Side-chain replacements in a minibinder for a chicken ADP-ribosyltransferase

The target was the TR mART core domain of erythroblast NAD(P)(+)--arginine ADP-ribosyltransferase from Gallus gallus.

Target sequence: ETFAEGWRSATEEWQRRWGRVSSPMVLRQDQAIAVLAYTMEGELYRVFNNATLTAGRSRQHYLSSYPFKTLHFLLSRALHTLQESQTQPCHNVFRGVRGTRFTAQQGTVVRFGQFTSSSLQKKVAEFFGLDTFFSVETCYGVPIKDLSTFPGEDEVLIPPFEQFRVTNSTYTAGRSFIQLRSQGKSS

Starting minibinder: MSNREISAQKVREFKELIERLAKSEEMKELARKARKALEELERNGFRDRRTIRVLIRLAIDFLAAAGENNELSSIIFAIGDAHHRL

Co-folded model of the target and the binder:
Amino acid sequence: ETFAEGWRSATEEWQRRWGRVSSPMVLRQDQAIAVLAYTMEGELYRVFNNATLTAGRSRQHYLSSYPFKTLHFLLSRALHTLQESQTQPCHNVFRGVRGTRFTAQQGTVVRFGQFTSSSLQKKVAEFFGLDTFFSVETCYGVPIKDLSTFPGEDEVLIPPFEQFRVTNSTYTAGRSFIQLRSQGKSS
Amino acid sequence: MSNREISAQKVREFKELIERLAKSEEMKELARKARKALEELERNGFRDRRTIRVLIRLAIDFLAAAGENNELSSIIFAIGDAHHRL
């Protein structure tokens, strides 16, 4: 139900933007719709991310229980295609979080474990919150501004498999700052 | 003042500011979308996190079209903080 509503809305948006013209994008229609569905405001991305994080515990759990296999596949393929078309493989991006104060130990390797939105603009990320603030060098995240219904966000979408070394982690005045550097992808 | 009262004040300030600043057709369209979201937020008692995120996202697009504006940025932070801490 949440997937169907989100997919329908994304399909309508795709049709509104590209239904009358040939799309200049390298993505297939279903891949572009998947990116729209994930990035549009609603319940889908929250439910999808939670399910993706839970399924990441094992491949067996993913194959047997994960309800978003198609969306995950299409989104992963979209990001892969977009990454291949980039002239710059790595980006310095920012993510602000309100309501949760994540901590991390400097020197450890971590993953987000879900598709993760970020911005090329520090000020944009700050609007989304300062309880945890990530400064991230991502080499698998891809800019999706041209697909986004909110292009001013300068959004970069980070795939769940990317590994990061925690290069700095501080906790000051009830706010957490975490600096991450790409270490490649997990198997 | 309660966080809800602060949010109502900031919503009114936001409405006035976007009306004043919307000069291009792009900005006017963003302002119309923002007004609809503000009305929905008021109807739902300033608790609808989805509508708050839509407002923040629209305001970011408005800033990109309008250029830097410290007053608008401050209002966006205040709305986000007040609703989060309810």

Every structure and binding outcome here came from computation, and nothing was measured.

The first round applied Leu58Met to the starting design, which served as the template, the best design so far. Leu58, on binder helix 3, rested against target Phe150. The predicted verdict was strongly detrimental. Methionine only grazed Phe150, suggesting that a slim, flexible chain covered this ring poorly.

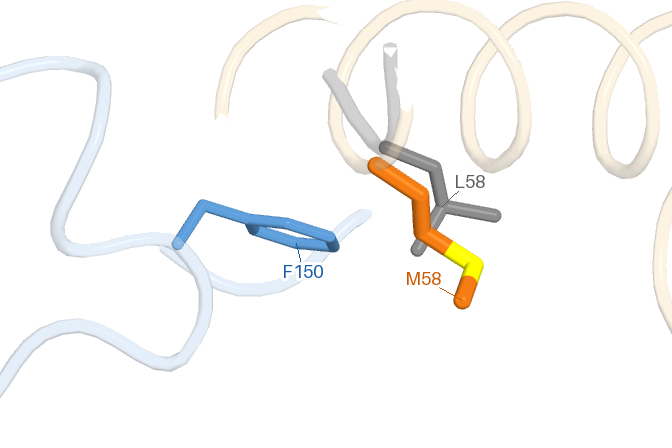
Leu58Met beside target Phe150, with the old side chain in gray, the new one in orange and the target in blue. Here and below, any dashes link polar atoms that lie close in one sampled model; the description keeps to bonds found in a majority of the models.

Round two combined Ile56Phe + Phe77Ala. Ile56 on helix 3 touched target Phe128, and Phe77 on helix 4 lay against target Glu126 and Phe127. With both replacements applied, binding was expected to weaken. Phe56 reached both target phenylalanines, but Ala77 hardly met Phe127. The added ring may not have made up for the one removed, though neither replacement was tried alone.

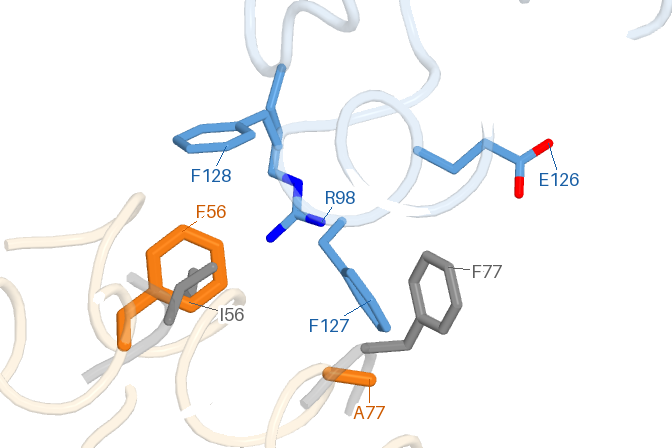
Ile56Phe + Phe77Ala with target Arg98, Glu126, Phe127 and Phe128.

His84Asn changed a binder loop residue that touched target Arg98 and Gly99. The computed outcome was a loss of binding strength. Asparagine kept Arg98 but let go of Gly99, perhaps because its small amide covered less of that loop.

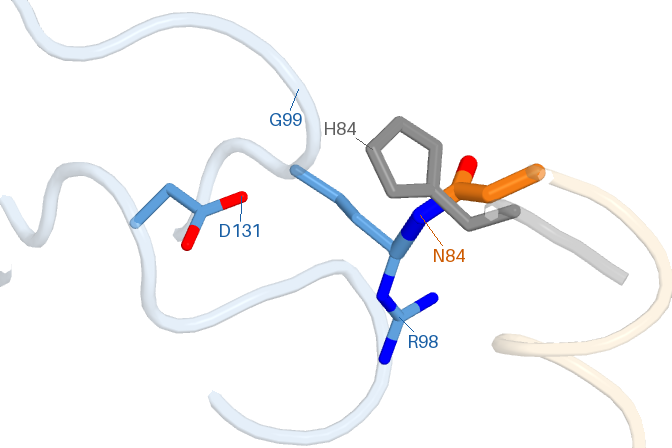
His84Asn with target Arg98, Gly99 and Asp131.

Round four tried Arg57Met on helix 3. Arg57 formed salt bridges with target Glu41 and Glu153, hydrogen-bonded to the Thr39 backbone and leaned on Phe128 and Phe150. The verdict was sharply reduced predicted binding. The binder could no longer be placed reliably, probably because methionine offered neither the charge nor the hydrogen-bond donors that suited this acidic spot.

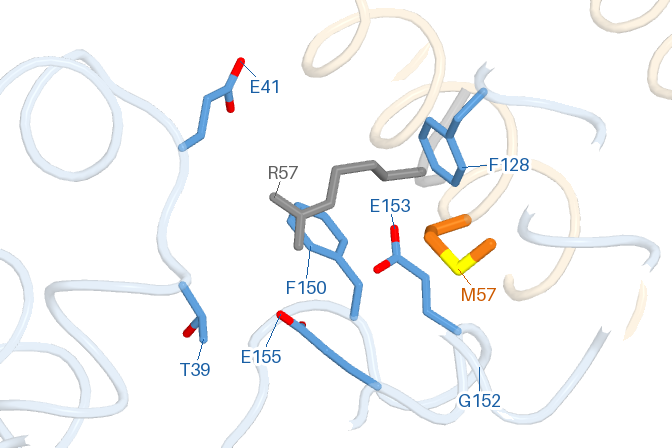
Arg57Met among target residues including Thr39, Glu41, Phe128, Phe150 and Glu153.

Next came Arg53Met + Asp61Ser, both on helix 3. Arg53 paired with target Glu41, hydrogen-bonded to Tyr45 and touched Phe128, while Asp61 met target Phe150 and the Gly152 backbone. The result was modelled as a looser binder than the template. Met53 still touched Glu41 and Phe128 but made no polar bonds, and Ser61 merely brushed the target. Lost hydrogen bonding at either position could have been responsible.

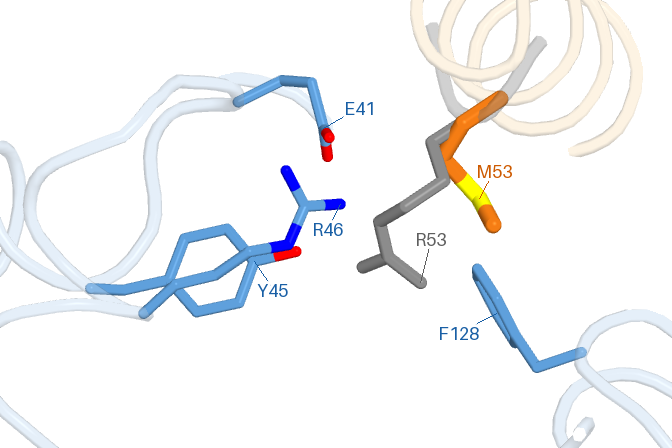
Arg53Met with target Glu41, Tyr45, Arg46 and Phe128.

Round six applied Lys15Val + Val54Glu. Lys15 on helix 1 had no consistent target contact, and Val54 on helix 3 sat against target Glu41. In the prediction, the variant behaved as a severely compromised binder. It found no dependable position on the target, so contacts could not show which replacement was at fault.

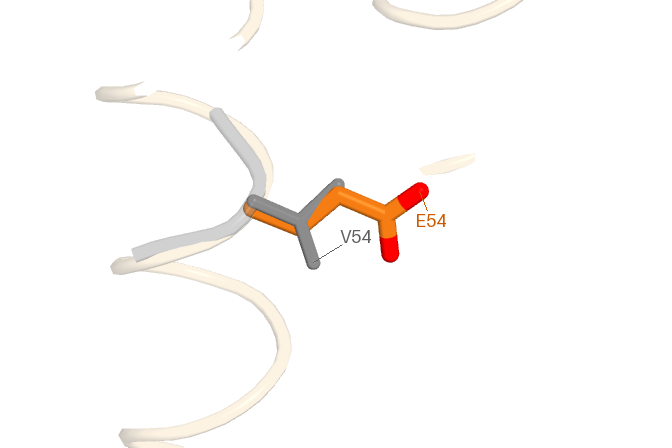
Val54Glu, with the old binder laid onto the new pose and no target residue near enough to draw.

Gly67Glu altered a binder loop residue with no lasting hold on the target. The computed verdict was highly detrimental, and the binder's placement became uncertain. Glycine allows backbone angles that other residues resist, so the loop may have needed it to turn.

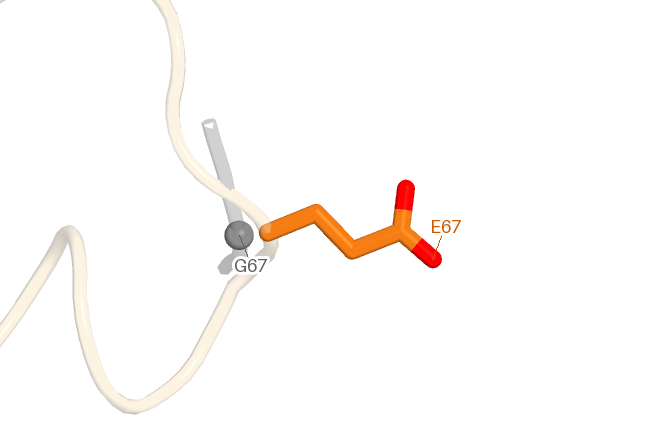
Gly67Glu, with the old binder overlaid on the new pose and no target residue within drawing range.

Round eight tried His84Phe, returning to the histidine beside target Arg98 and Gly99. With this replacement, binding was expected to weaken greatly. No convincing arrangement of the complex emerged. Since asparagine had also fallen short, the site may have favored histidine's combination of ring shape and polarity.

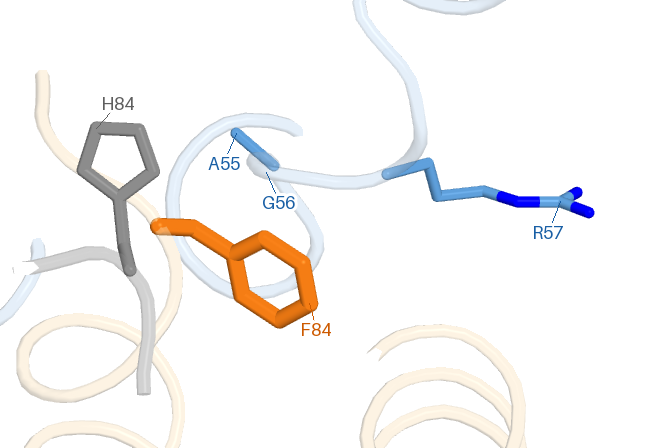
His84Phe with target Ala55, Gly56 and Arg57, the old binder laid onto the new pose.

Round nine made Leu58Tyr + Asp61Trp, still on the starting design. Both old residues touched target Phe150, and Asp61 hydrogen-bonded to the target's Gly152 backbone. The predicted outcome was an improvement, and the variant became the template. Both new rings lay against Phe150, and Trp61 reached target Pro151 while giving up the Gly152 bond. Broader aromatic packing plausibly helped, though this round could not divide the credit.

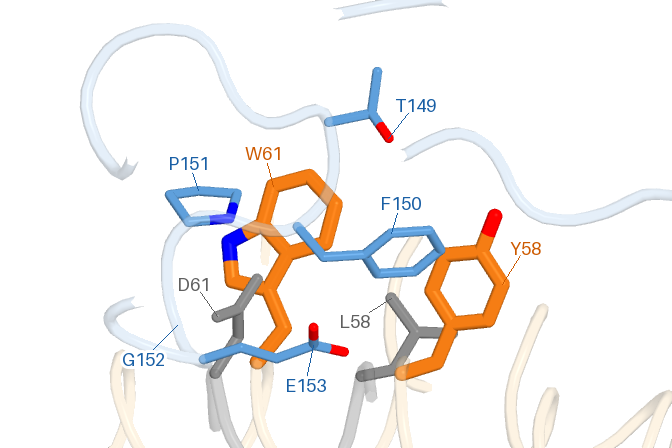
Leu58Tyr + Asp61Trp with the target stretch from Thr149 to Glu153.

Trp61Asn then replaced the ring resting on target Phe150 and Pro151. The verdict was improved predicted binding, and Asn61 was carried forward. It kept Phe150 and restored the hydrogen bond to the Gly152 backbone. A compact polar group able to reach that backbone apparently mattered more than bulk.

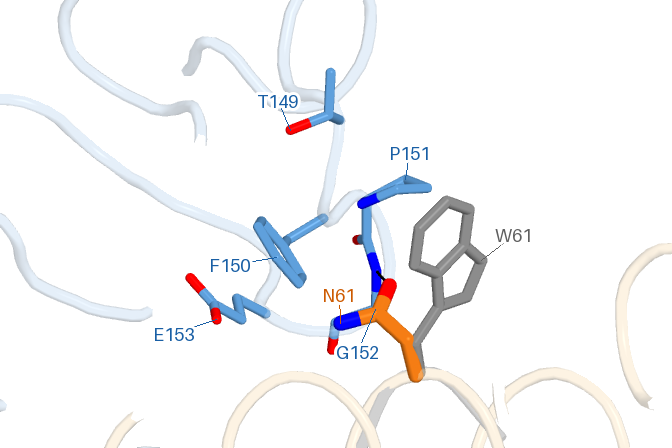
Trp61Asn with target residues including Phe150, Pro151 and Gly152.

Round eleven applied Val54Glu alone, replacing the valine beside target Glu41. The result was modelled as a slightly tighter binder and became the template. Glu54 stayed against Glu41 and hydrogen-bonded to the target's Gly42 backbone. Glu41 traded its salt bridges to binder Arg53 and Arg57 for one to Lys33, and gained a hydrogen bond from Tyr58. That exchange may explain why the gain was small. The loss in round six therefore probably reflected Lys15Val or the different neighbors at positions 58 and 61.

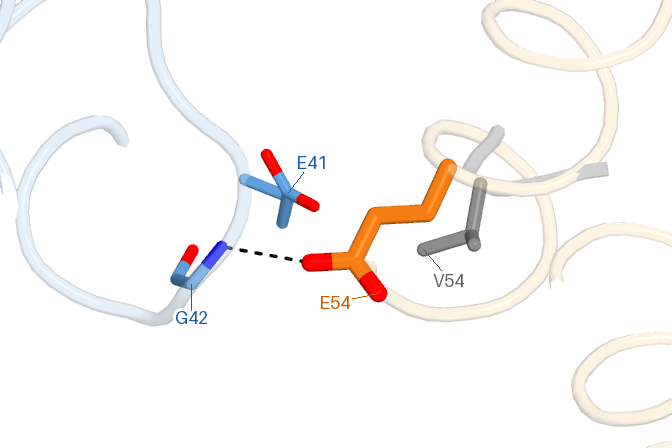
Val54Glu with target Glu41 and Gly42.

Ala82Asp changed a binder loop residue whose backbone hydrogen-bonded to target Arg98. The variant behaved as a compromised binder in the prediction. Asp82 formed a salt bridge with Arg98 but also sat near target Asp131, and repulsion between the acids may have outweighed the new pairing.

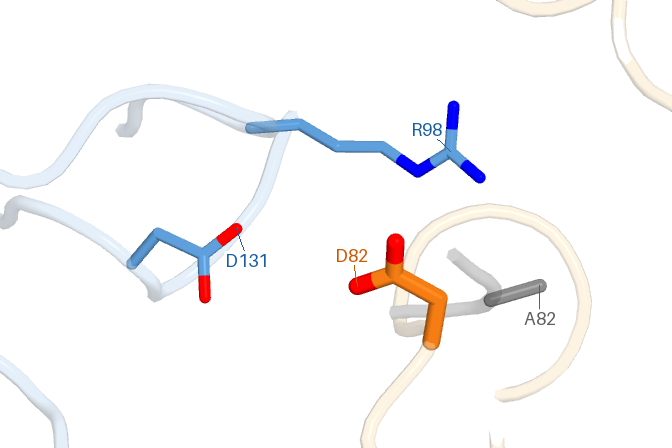
Ala82Asp with target Arg98 and Asp131.

Round thirteen tried Arg53Met by itself. In this template, Arg53 lay against target Tyr45. The predicted verdict was strongly detrimental. Met53 turned to target Phe128, binder Ile56 lost touch with that ring, and Glu54 lost its hold on target Glu41 and Gly42. Arginine seemed to help seat this stretch of helix even without a salt bridge.

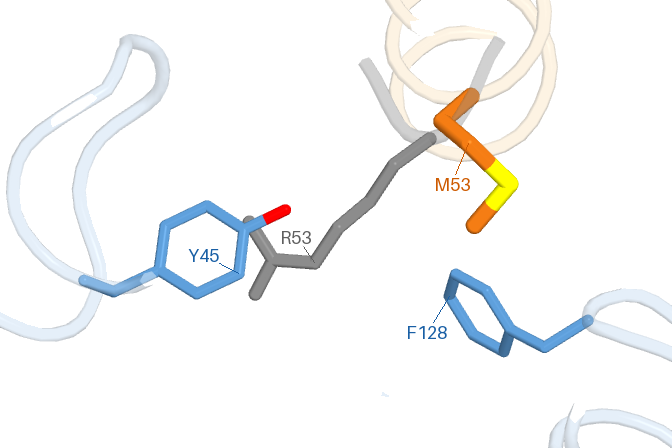
Arg53Met with target Tyr45 and Phe128.

Leu55Phe enlarged a helix 3 residue that made no regular target contact. With it applied, binding was expected to stay about the same, and the template kept leucine. Some polar contacts shifted elsewhere, but Phe55 also stayed off the target, which probably explained the tolerance.

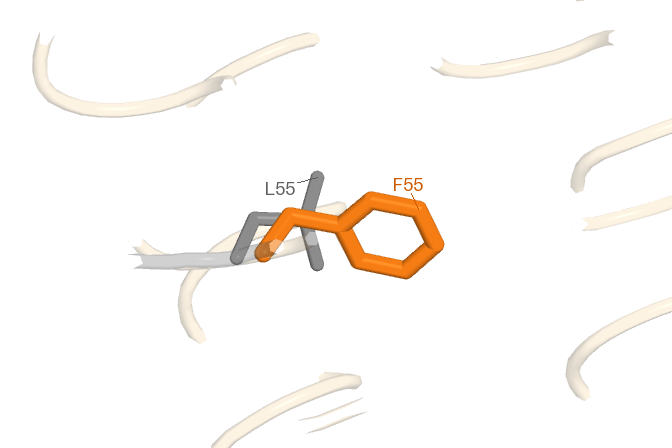
Leu55Phe, with no target residue close enough to show.

Round fifteen applied Tyr58Leu. Tyr58 touched target Phe150 and Glu41 and hydrogen-bonded to the latter. The computed outcome was a loss of binding strength. Leucine kept only Phe150, and Glu41 returned from binder Lys33 to Arg53 and Arg57. This reversal isolated the benefit of tyrosine, which likely came from offering a ring to Phe150 and a hydroxyl to Glu41, a combination that leucine and methionine both lacked.

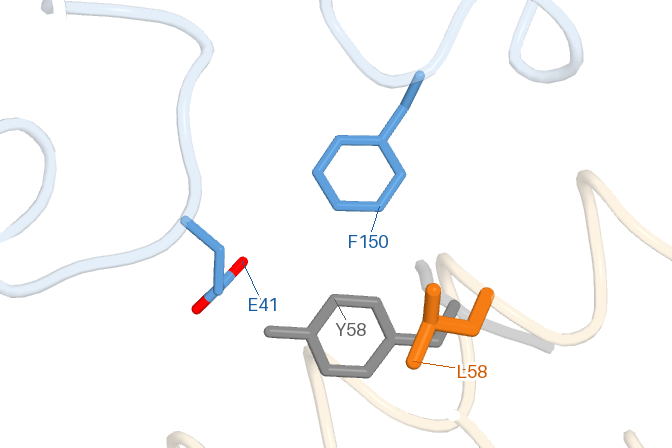
Tyr58Leu with target Glu41 and Phe150.

The best design overall was the template from round eleven, carrying Val54Glu + Leu58Tyr + Asp61Asn. It was predicted to bind far better than the start, with a confidently modelled interface.

Final sequence: MSNREISAQKVREFKELIERLAKSEEMKELARKARKALEELERNGFRDRRTIRELIRYAINFLAAAGENNELSSIIFAIGDAHHRL

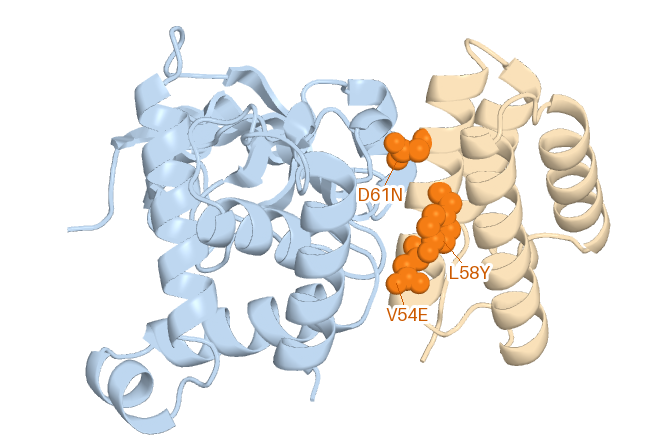
The whole final complex, with the target in pale blue, the binder in pale orange and the side chains of Val54Glu + Leu58Tyr + Asp61Asn as orange spheres.

The predictions favored a binder whose helix 3 matched the target's mixture of acidic and aromatic residues. That meant arginine at 57 for target Glu153 and the Thr39 backbone, arginine at 53 against Tyr45, and tyrosine at 58 spanning Phe150 and Glu41. Position 61 suited a compact side chain such as asparagine that could bond to the Gly152 backbone, and glutamate at 54 added a little in that setting. Hydrophobic binder residues Ile56, Ile60, Leu63, Ile76 and Phe77 surrounded target Phe127, although their individual contributions were not isolated.

The predictions also favored keeping binder Gly67 and His84. They argued against methionine at 53, 57 or 58, and against an acid at 82, where reaching target Arg98 also meant approaching Asp131.